User: The target is UPF0237 protein FPFC_010630 from Fructobacillus: MIKAVVTVVGQDQTGIVAGIATTLAKHGVNILDMSQTIMSETFTMSMLVALDAADSFDDIYAAVKEEGARLGVTVHVQRQEIFDTMAHI

The starting binder is a nanobody: QLQLVESGGGLVQAGGSLRLSCTASGSYDVGGWFRQGPGKEREFVAVILVKNGQTYYVDSVKGRFTISRDNAKNTLYLQMNSLKSEDTAVYYCAAIPAGRGPSRLYWGKGTRVTVSS

A model of the two together, with the target as the first chain:
Amino acid sequence: MIKAVVTVVGQDQTGIVAGIATTLAKHGVNILDMSQTIMSETFTMSMLVALDAADSFDDIYAAVKEEGARLGVTVHVQRQEIFDTMAHI
Amino acid sequence: QLQLVESGGGLVQAGGSLRLSCTASGSYDVGGWFRQGPGKEREFVAVILVKNGQTYYVDSVKGRFTISRDNAKNTLYLQMNSLKSEDTAVYYCAAIPAGRGPSRLYWGKGTRVTVSS
Repeated sequence: MIKAVVTVVGQDQTGIVAGIATTLAKHGVNILDMSQTIMSETFTMSMLVALDAADSFDDIYAAVKEEGARLGVTVHVQRQEIFDTMAHI
Repeated sequence: QLQLVESGGGLVQAGGSLRLSCTASGSYDVGGWFRQGPGKEREFVAVILVKNGQTYYVDSVKGRFTISRDNAKNTLYLQMNSLKSEDTAVYYCAAIPAGRGPSRLYWGKGTRVTVSS
């Protein structure tokens, strides 16, 4: 299982949350947590997500980026390698 | 702090139905249901966006589960039909409080659903 953070930045936002969440669900991506900020006209959302395998990351990245482009928003996906690497000390 | 109270969990036979309810202490922009099965991580089930009523589901529940909301009561529902043993879990209500500025999901204490064969 691989965790990642999906960050979305754009303008106001109801369709954006919907479209990104639907795209994640279609690819079997589990949403673990969400946060959002709306400041003036800027919408930012972060979602902590879980993937089954590393080889699906590129497909999910591409799908989410494509949906972001369709919605007119910036999407960033960052793998979160937090505690697995600490086990070697 | 937004407080969420779930109800409606219980024991049900496979193929049966249950309706979960969640009452919120205040307004929210995003409402949702998550579940945690034995020995598993908590997983997303469904979300509803309050502003326009749009809903989204994990694929494994599409066509069987319906999320809805009663605006007057700040109450979130999950109608669960055609239940399977795999649906056995603690179900958590979650919501992002209404308003501007930073916010995050707040969580209820959960309600247990057991689906027997």

Where do they meet?

Expert: At a target helix carrying V17, A18, A21 and T22, and a strand running from N30 to I38. Numbered sequentially, nanobody L49 and Y56 rest on the helix, while its G101, S103 and L105 form backbone hydrogen bonds with the strand. All structures and binding outcomes here are computed, not measured.

User: Does D29S/L49P/Y56R make the nanobody bind better?

Expert: No, it is predicted to bind worse, so the starting design remains the current lead. Binder L49 and Y56 originally meet target V17 and A18, and D29 grazes target Q36. The variant has no reliable placement. Proline and arginine may suit the nonpolar helix patch poorly, but their effects are not separated.

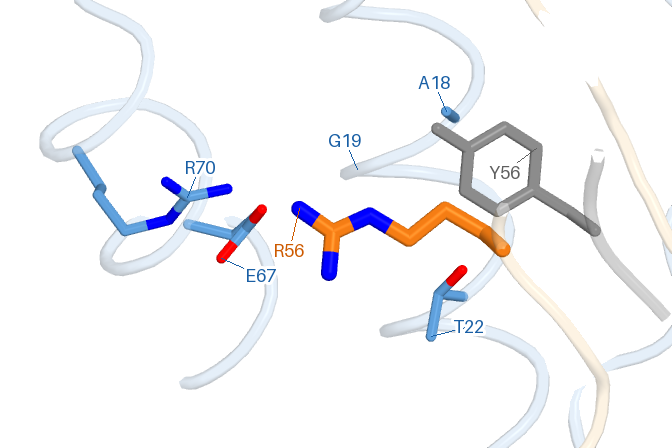
Y56R near target A18 and T22, with the old side chain gray, the new one orange and target residues blue. Here and below, any dashes link polar atoms that lie close in one sampled model; some don't hold up in repeat predictions, and the text doesn't count them.

User: How would you describe the impact of L49S/K51Q/R100W?

Expert: Negative, most likely. Glutamine cannot keep binder K51's salt bridge to target D12, serine offers target V17 less surface, and tryptophan adds bulk near target I38. Any could contribute, since the new arrangement is uncertain.

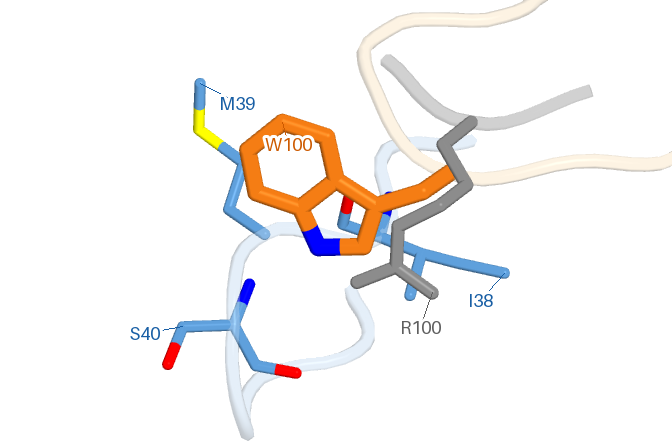
R100W beside target I38, M39 and S40.

User: What does N52T/G99S do to complex formation?

Expert: It is predicted to be disfavoured. Binder N52 lies against target T14, while G99 has no consistent partner. The variant does not dock convincingly, leaving the cause open.

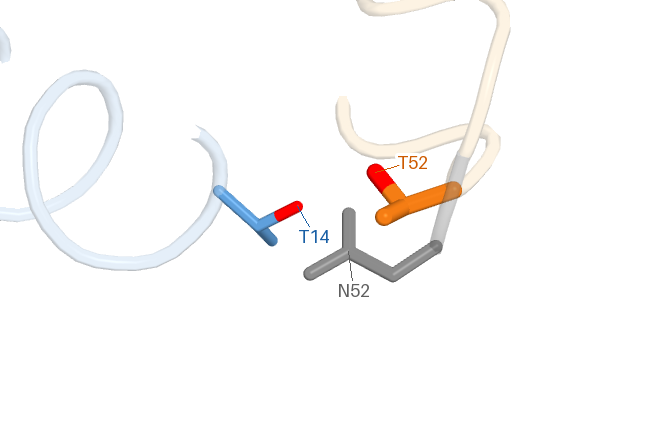
N52T beside target T14.

User: How does N52T/R104S rank against the current lead?

Expert: Below it in predicted binding. The replaced side chains meet target T14 and S35, respectively, and no dependable complex emerges. N52T features in both this round and the previous one, but never alone.

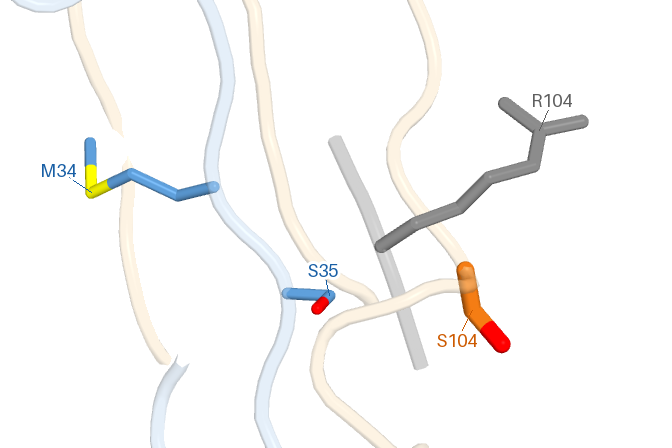
R104S near target M34 and S35, overlaid on the earlier design's pose.

User: Does V30Q outperform the current lead?

Expert: No, it is predicted to underperform. Binder V30 only brushes target Q36, and the glutamine variant cannot be placed reliably, so contacts do not explain the loss.

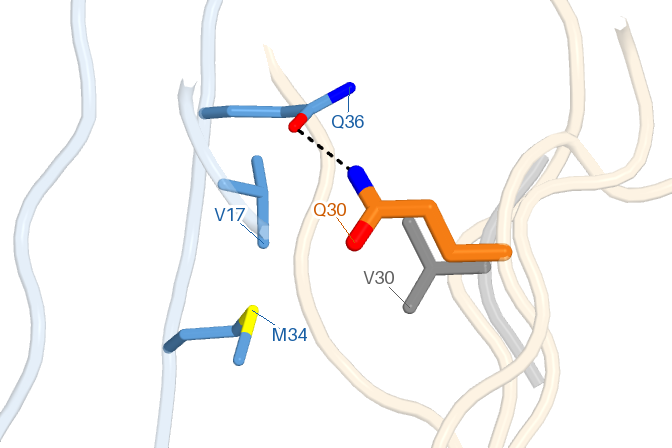
V30Q with target V17, M34 and Q36.

User: Does K51F/R104K/L105M improve binding?

Expert: No, modelled binding falls, with no clear docking. Binder K51 gives up the charge that pairs with target D12. The other replacements are conservative, but may disturb the fit along target D33, M34 and S35.

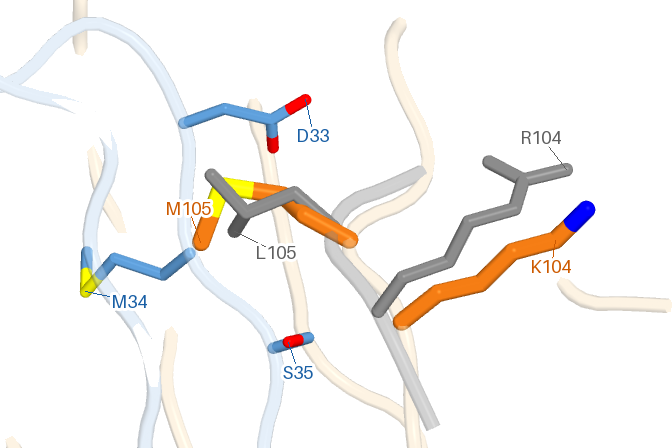
L105M and R104K along target D33, M34 and S35, overlaid on the earlier pose.

User: What is the impact of L49N/G101I?

Expert: Negative, the prediction suggests. Binder L49 covers target V17, and G101 bonds to the backbone of target I38. Isoleucine allows fewer backbone shapes than glycine, which might matter, though the variant's geometry is unresolved.

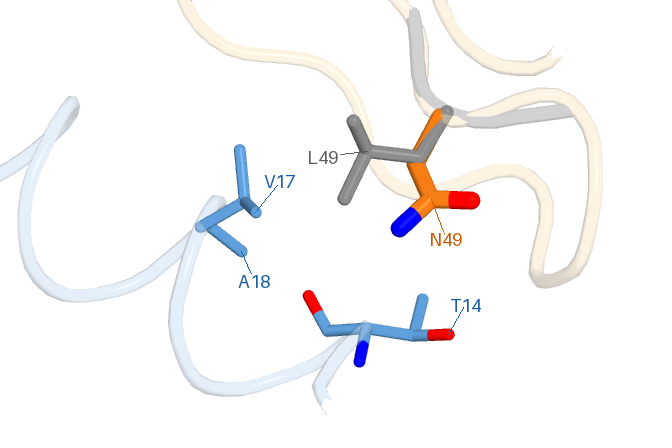
L49N near target T14, V17 and A18, overlaid on the earlier pose.

User: Predict the effect of D29N/Q54S/Y56H on complex formation.

Expert: It is expected to be disfavoured. Binder Y56 rests on target A18, while D29 and Q54 make only glancing contacts. Histidine may be too polar for that spot, but without a settled structure no single replacement can be blamed.

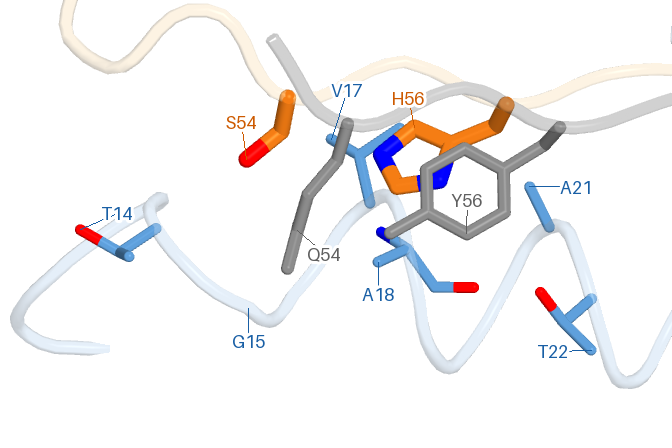
Y56H and Q54S near target T14, A18 and A21.

User: Where does I96L rank against the current lead?

Expert: Below it, by prediction. Binder I96 sits against target M34 and Q36. Leucine is equally large but branches differently, and in this setting yields no trustworthy complex to explain the drop.

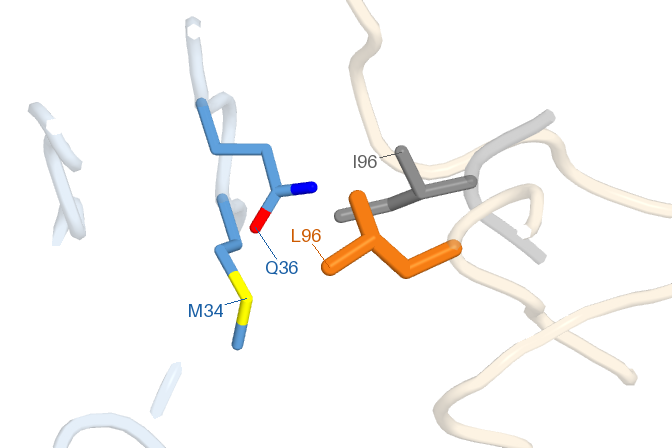
I96L beside target M34 and Q36.

User: Does L49N alone outperform the current lead?

Expert: No, its computed binding is weaker and its placement unclear. This design may depend on binder L49 to cover target V17, a job that polar asparagine would do poorly.

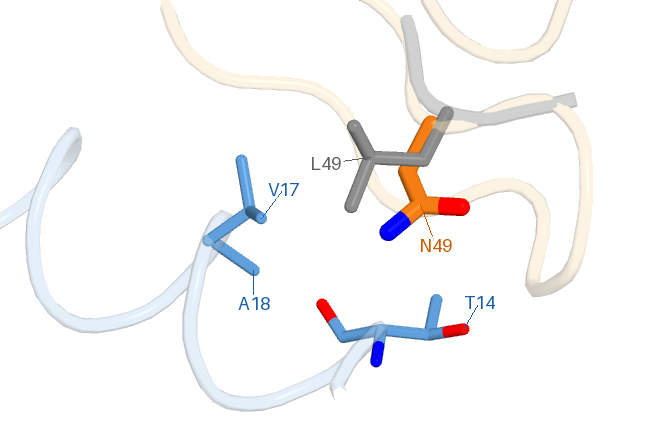
L49N beside target T14, V17 and A18, overlaid on the earlier pose.

User: Does Y56V/S103R/R104S bind better?

Expert: Yes, predicted binding rises sharply, making it the current lead. Binder V56 reaches target A21 as well as A18, suggesting that a compact nonpolar side chain suits these small helix residues. Binder R103 keeps the backbone bond to target Q36, while S104 only skims the strand.

Elsewhere, binder G101 loses its bond to target I38, but R100 gains one to target T37, R42 bonds to target L32, and Q54 settles on target A18. The credit belongs to the three replacements jointly.

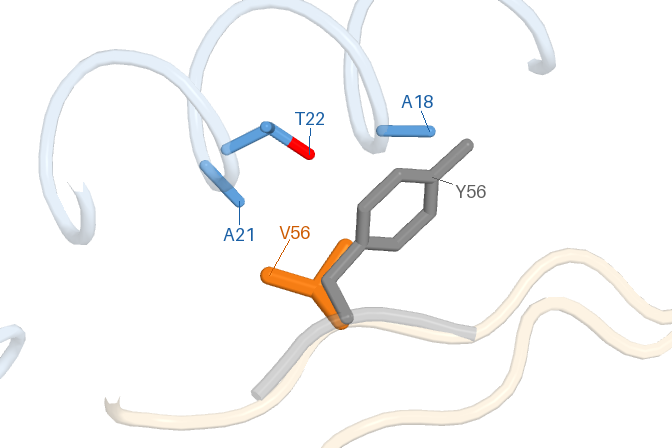
Y56V against target A18, A21 and T22.

User: What impact does I96L have on this background?

Expert: Positive, by prediction, and it is carried forward. Binder L96 stays against target Q36 but no longer leans on M34, and binder R103 adds a hydrogen bond to Q36. The same replacement hurts the starting design, so its benefit may depend on having arginine at 103.

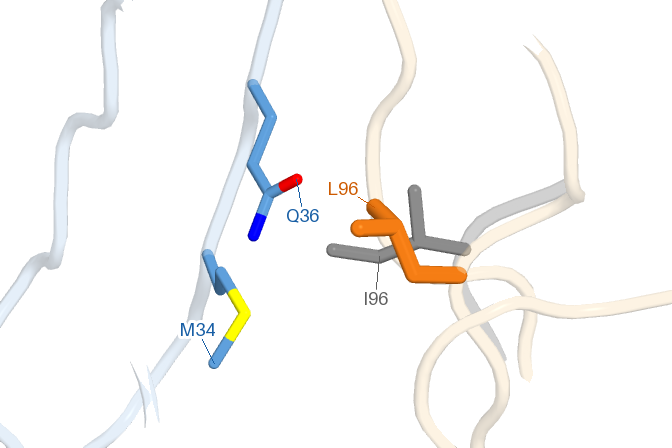
I96L with target M34 and Q36.

User: What happens to complex formation with R100V?

Expert: It is predicted to be strongly disfavoured. Binder R100 lies against target I38 and makes hydrogen bonds with target T37, I38 and S40. Valine retains only the packing against I38. It cannot replace arginine's side-chain bond to S40, and its branching may also shift the loop's backbone.

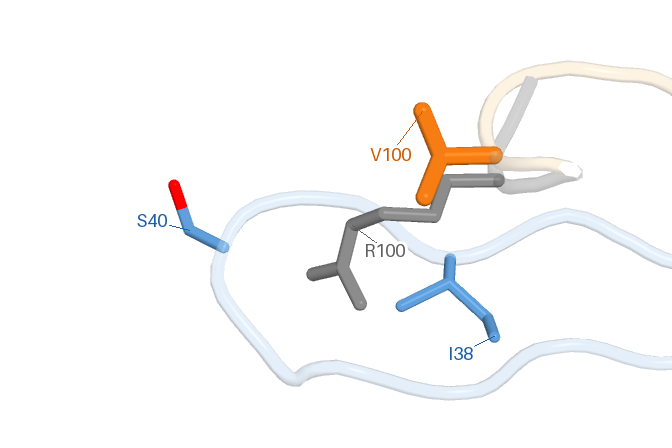
R100V beside target I38 and S40.

User: How does G101Y/S104H/L105S rank?

Expert: Far below the current lead in modelled binding, with no credible docking. Binder G101 and S104 touch the target lightly, whereas L105 covers target D33 and M34 and bonds to the M34 backbone. Losing leucine's nonpolar surface could hurt, as could crowding from the two added rings.

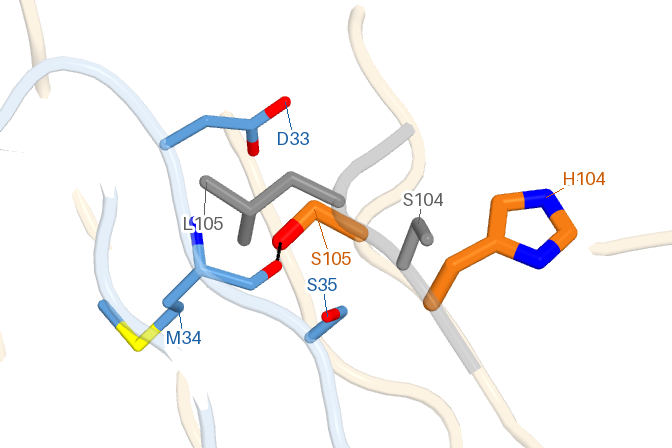
L105S and S104H along target D33, M34 and S35.

User: Does V30Q/L49D outperform the current lead?

Expert: Yes, it is predicted to outperform, and both replacements are kept. Binder V30 has no steady partner, but Q30 lies against target V17 and hydrogen bonds to target Q36. Binder L49 covers target V17 and A18, whereas D49 only grazes V17, and binder N52 leaves target T14.

Glutamine may take over the covering of V17, making leucine dispensable. V30Q alone harms the starting design, so the gain seems to need D49, the replacements already adopted, or both.

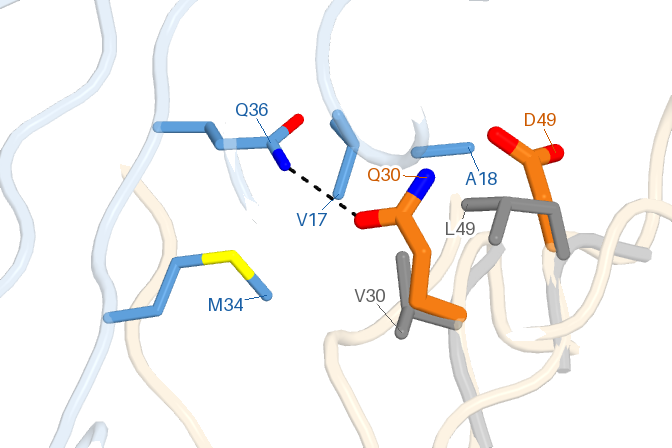
V30Q and L49D near target V17, A18, M34 and Q36.

User: Does V56Y/L96I/R103S improve binding?

Expert: No, expected binding drops steeply, and the complex becomes uncertain. These reversions remove binder V56 from target A18, A21 and T22, and change both L96 and R103 at target Q36. That fits the idea that these contacts matter, without showing which matters most.

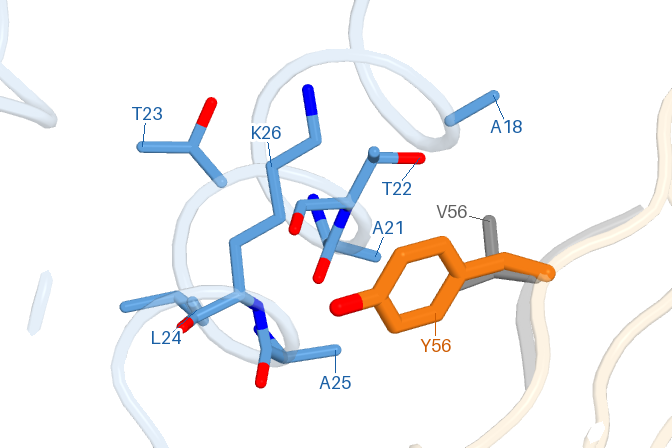
V56Y near target A18, A21 and T22, overlaid on the earlier pose.

User: How would you describe the impact of Q30W?

Expert: Negative, most likely. Binder W30 keeps the contact with target V17 and adds A18, but loses glutamine's hydrogen bond to target Q36. Binder R100 also loses its bond to target T37. Extra nonpolar surface apparently does not repay those losses.

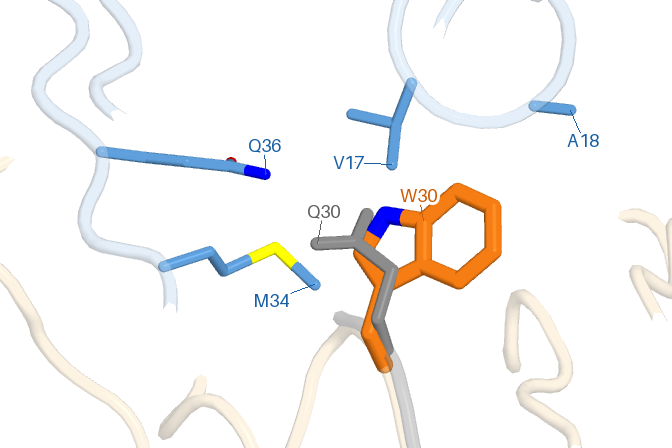
Q30W among target V17, A18, M34 and Q36.

User: Predict the outcome of L96Q on complex formation.

Expert: It is predicted to be heavily disfavoured. Binder L96 rests against target Q36, while the glutamine variant finds no dependable position. A polar amide seems a poor substitute for nonpolar packing here, even beside a polar target residue.

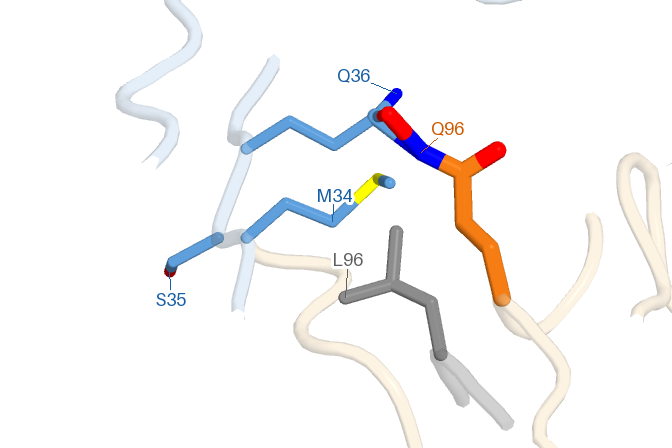
L96Q beside target M34, S35 and Q36.

User: Which design is best overall?

Expert: The one carrying V30Q/L49D/Y56V/I96L/S103R/R104S, which has a confidently modelled interface and is predicted to bind far better than the start: QLQLVESGGGLVQAGGSLRLSCTASGSYDQGGWFRQGPGKEREFVAVIDVKNGQTVYVDSVKGRFTISRDNAKNTLYLQMNSLKSEDTAVYYCAALPAGRGPRSLYWGKGTRVTVSS

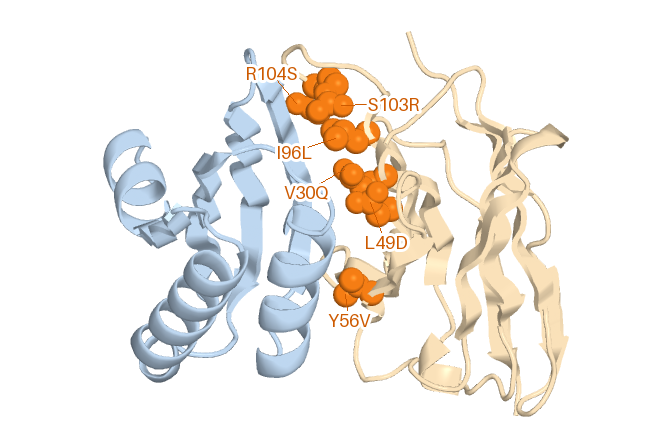
The final complex, with the target pale blue, the binder pale orange and side chains that differ from the start as orange spheres.

User: What does this target want from a binder?

Expert: The predictions favour backbone pairing along its strand, with binder R100, R103 and L105 bonding to target I38, Q36 and M34, respectively. Arginine at 100 also reaches target S40, and leucine at 105 covers target D33 and M34. Around target Q36, they favour hydrogen bonds from binder Q30 and R103, plus nonpolar packing from L96. On the helix, compact binder V56 fits against target A18, A21 and T22.

Binder F34, E41, R42 and F44 meet target N30 to L32, with E41 also forming a salt bridge to target K3, though these positions are untested.

The predictions argue against valine at 100, glutamine at 96 and tryptophan at 30 and, less directly, against replacing L105. Context matters too, since I96L and V30Q each lower the starting design's predicted binding, yet both belong to the best one.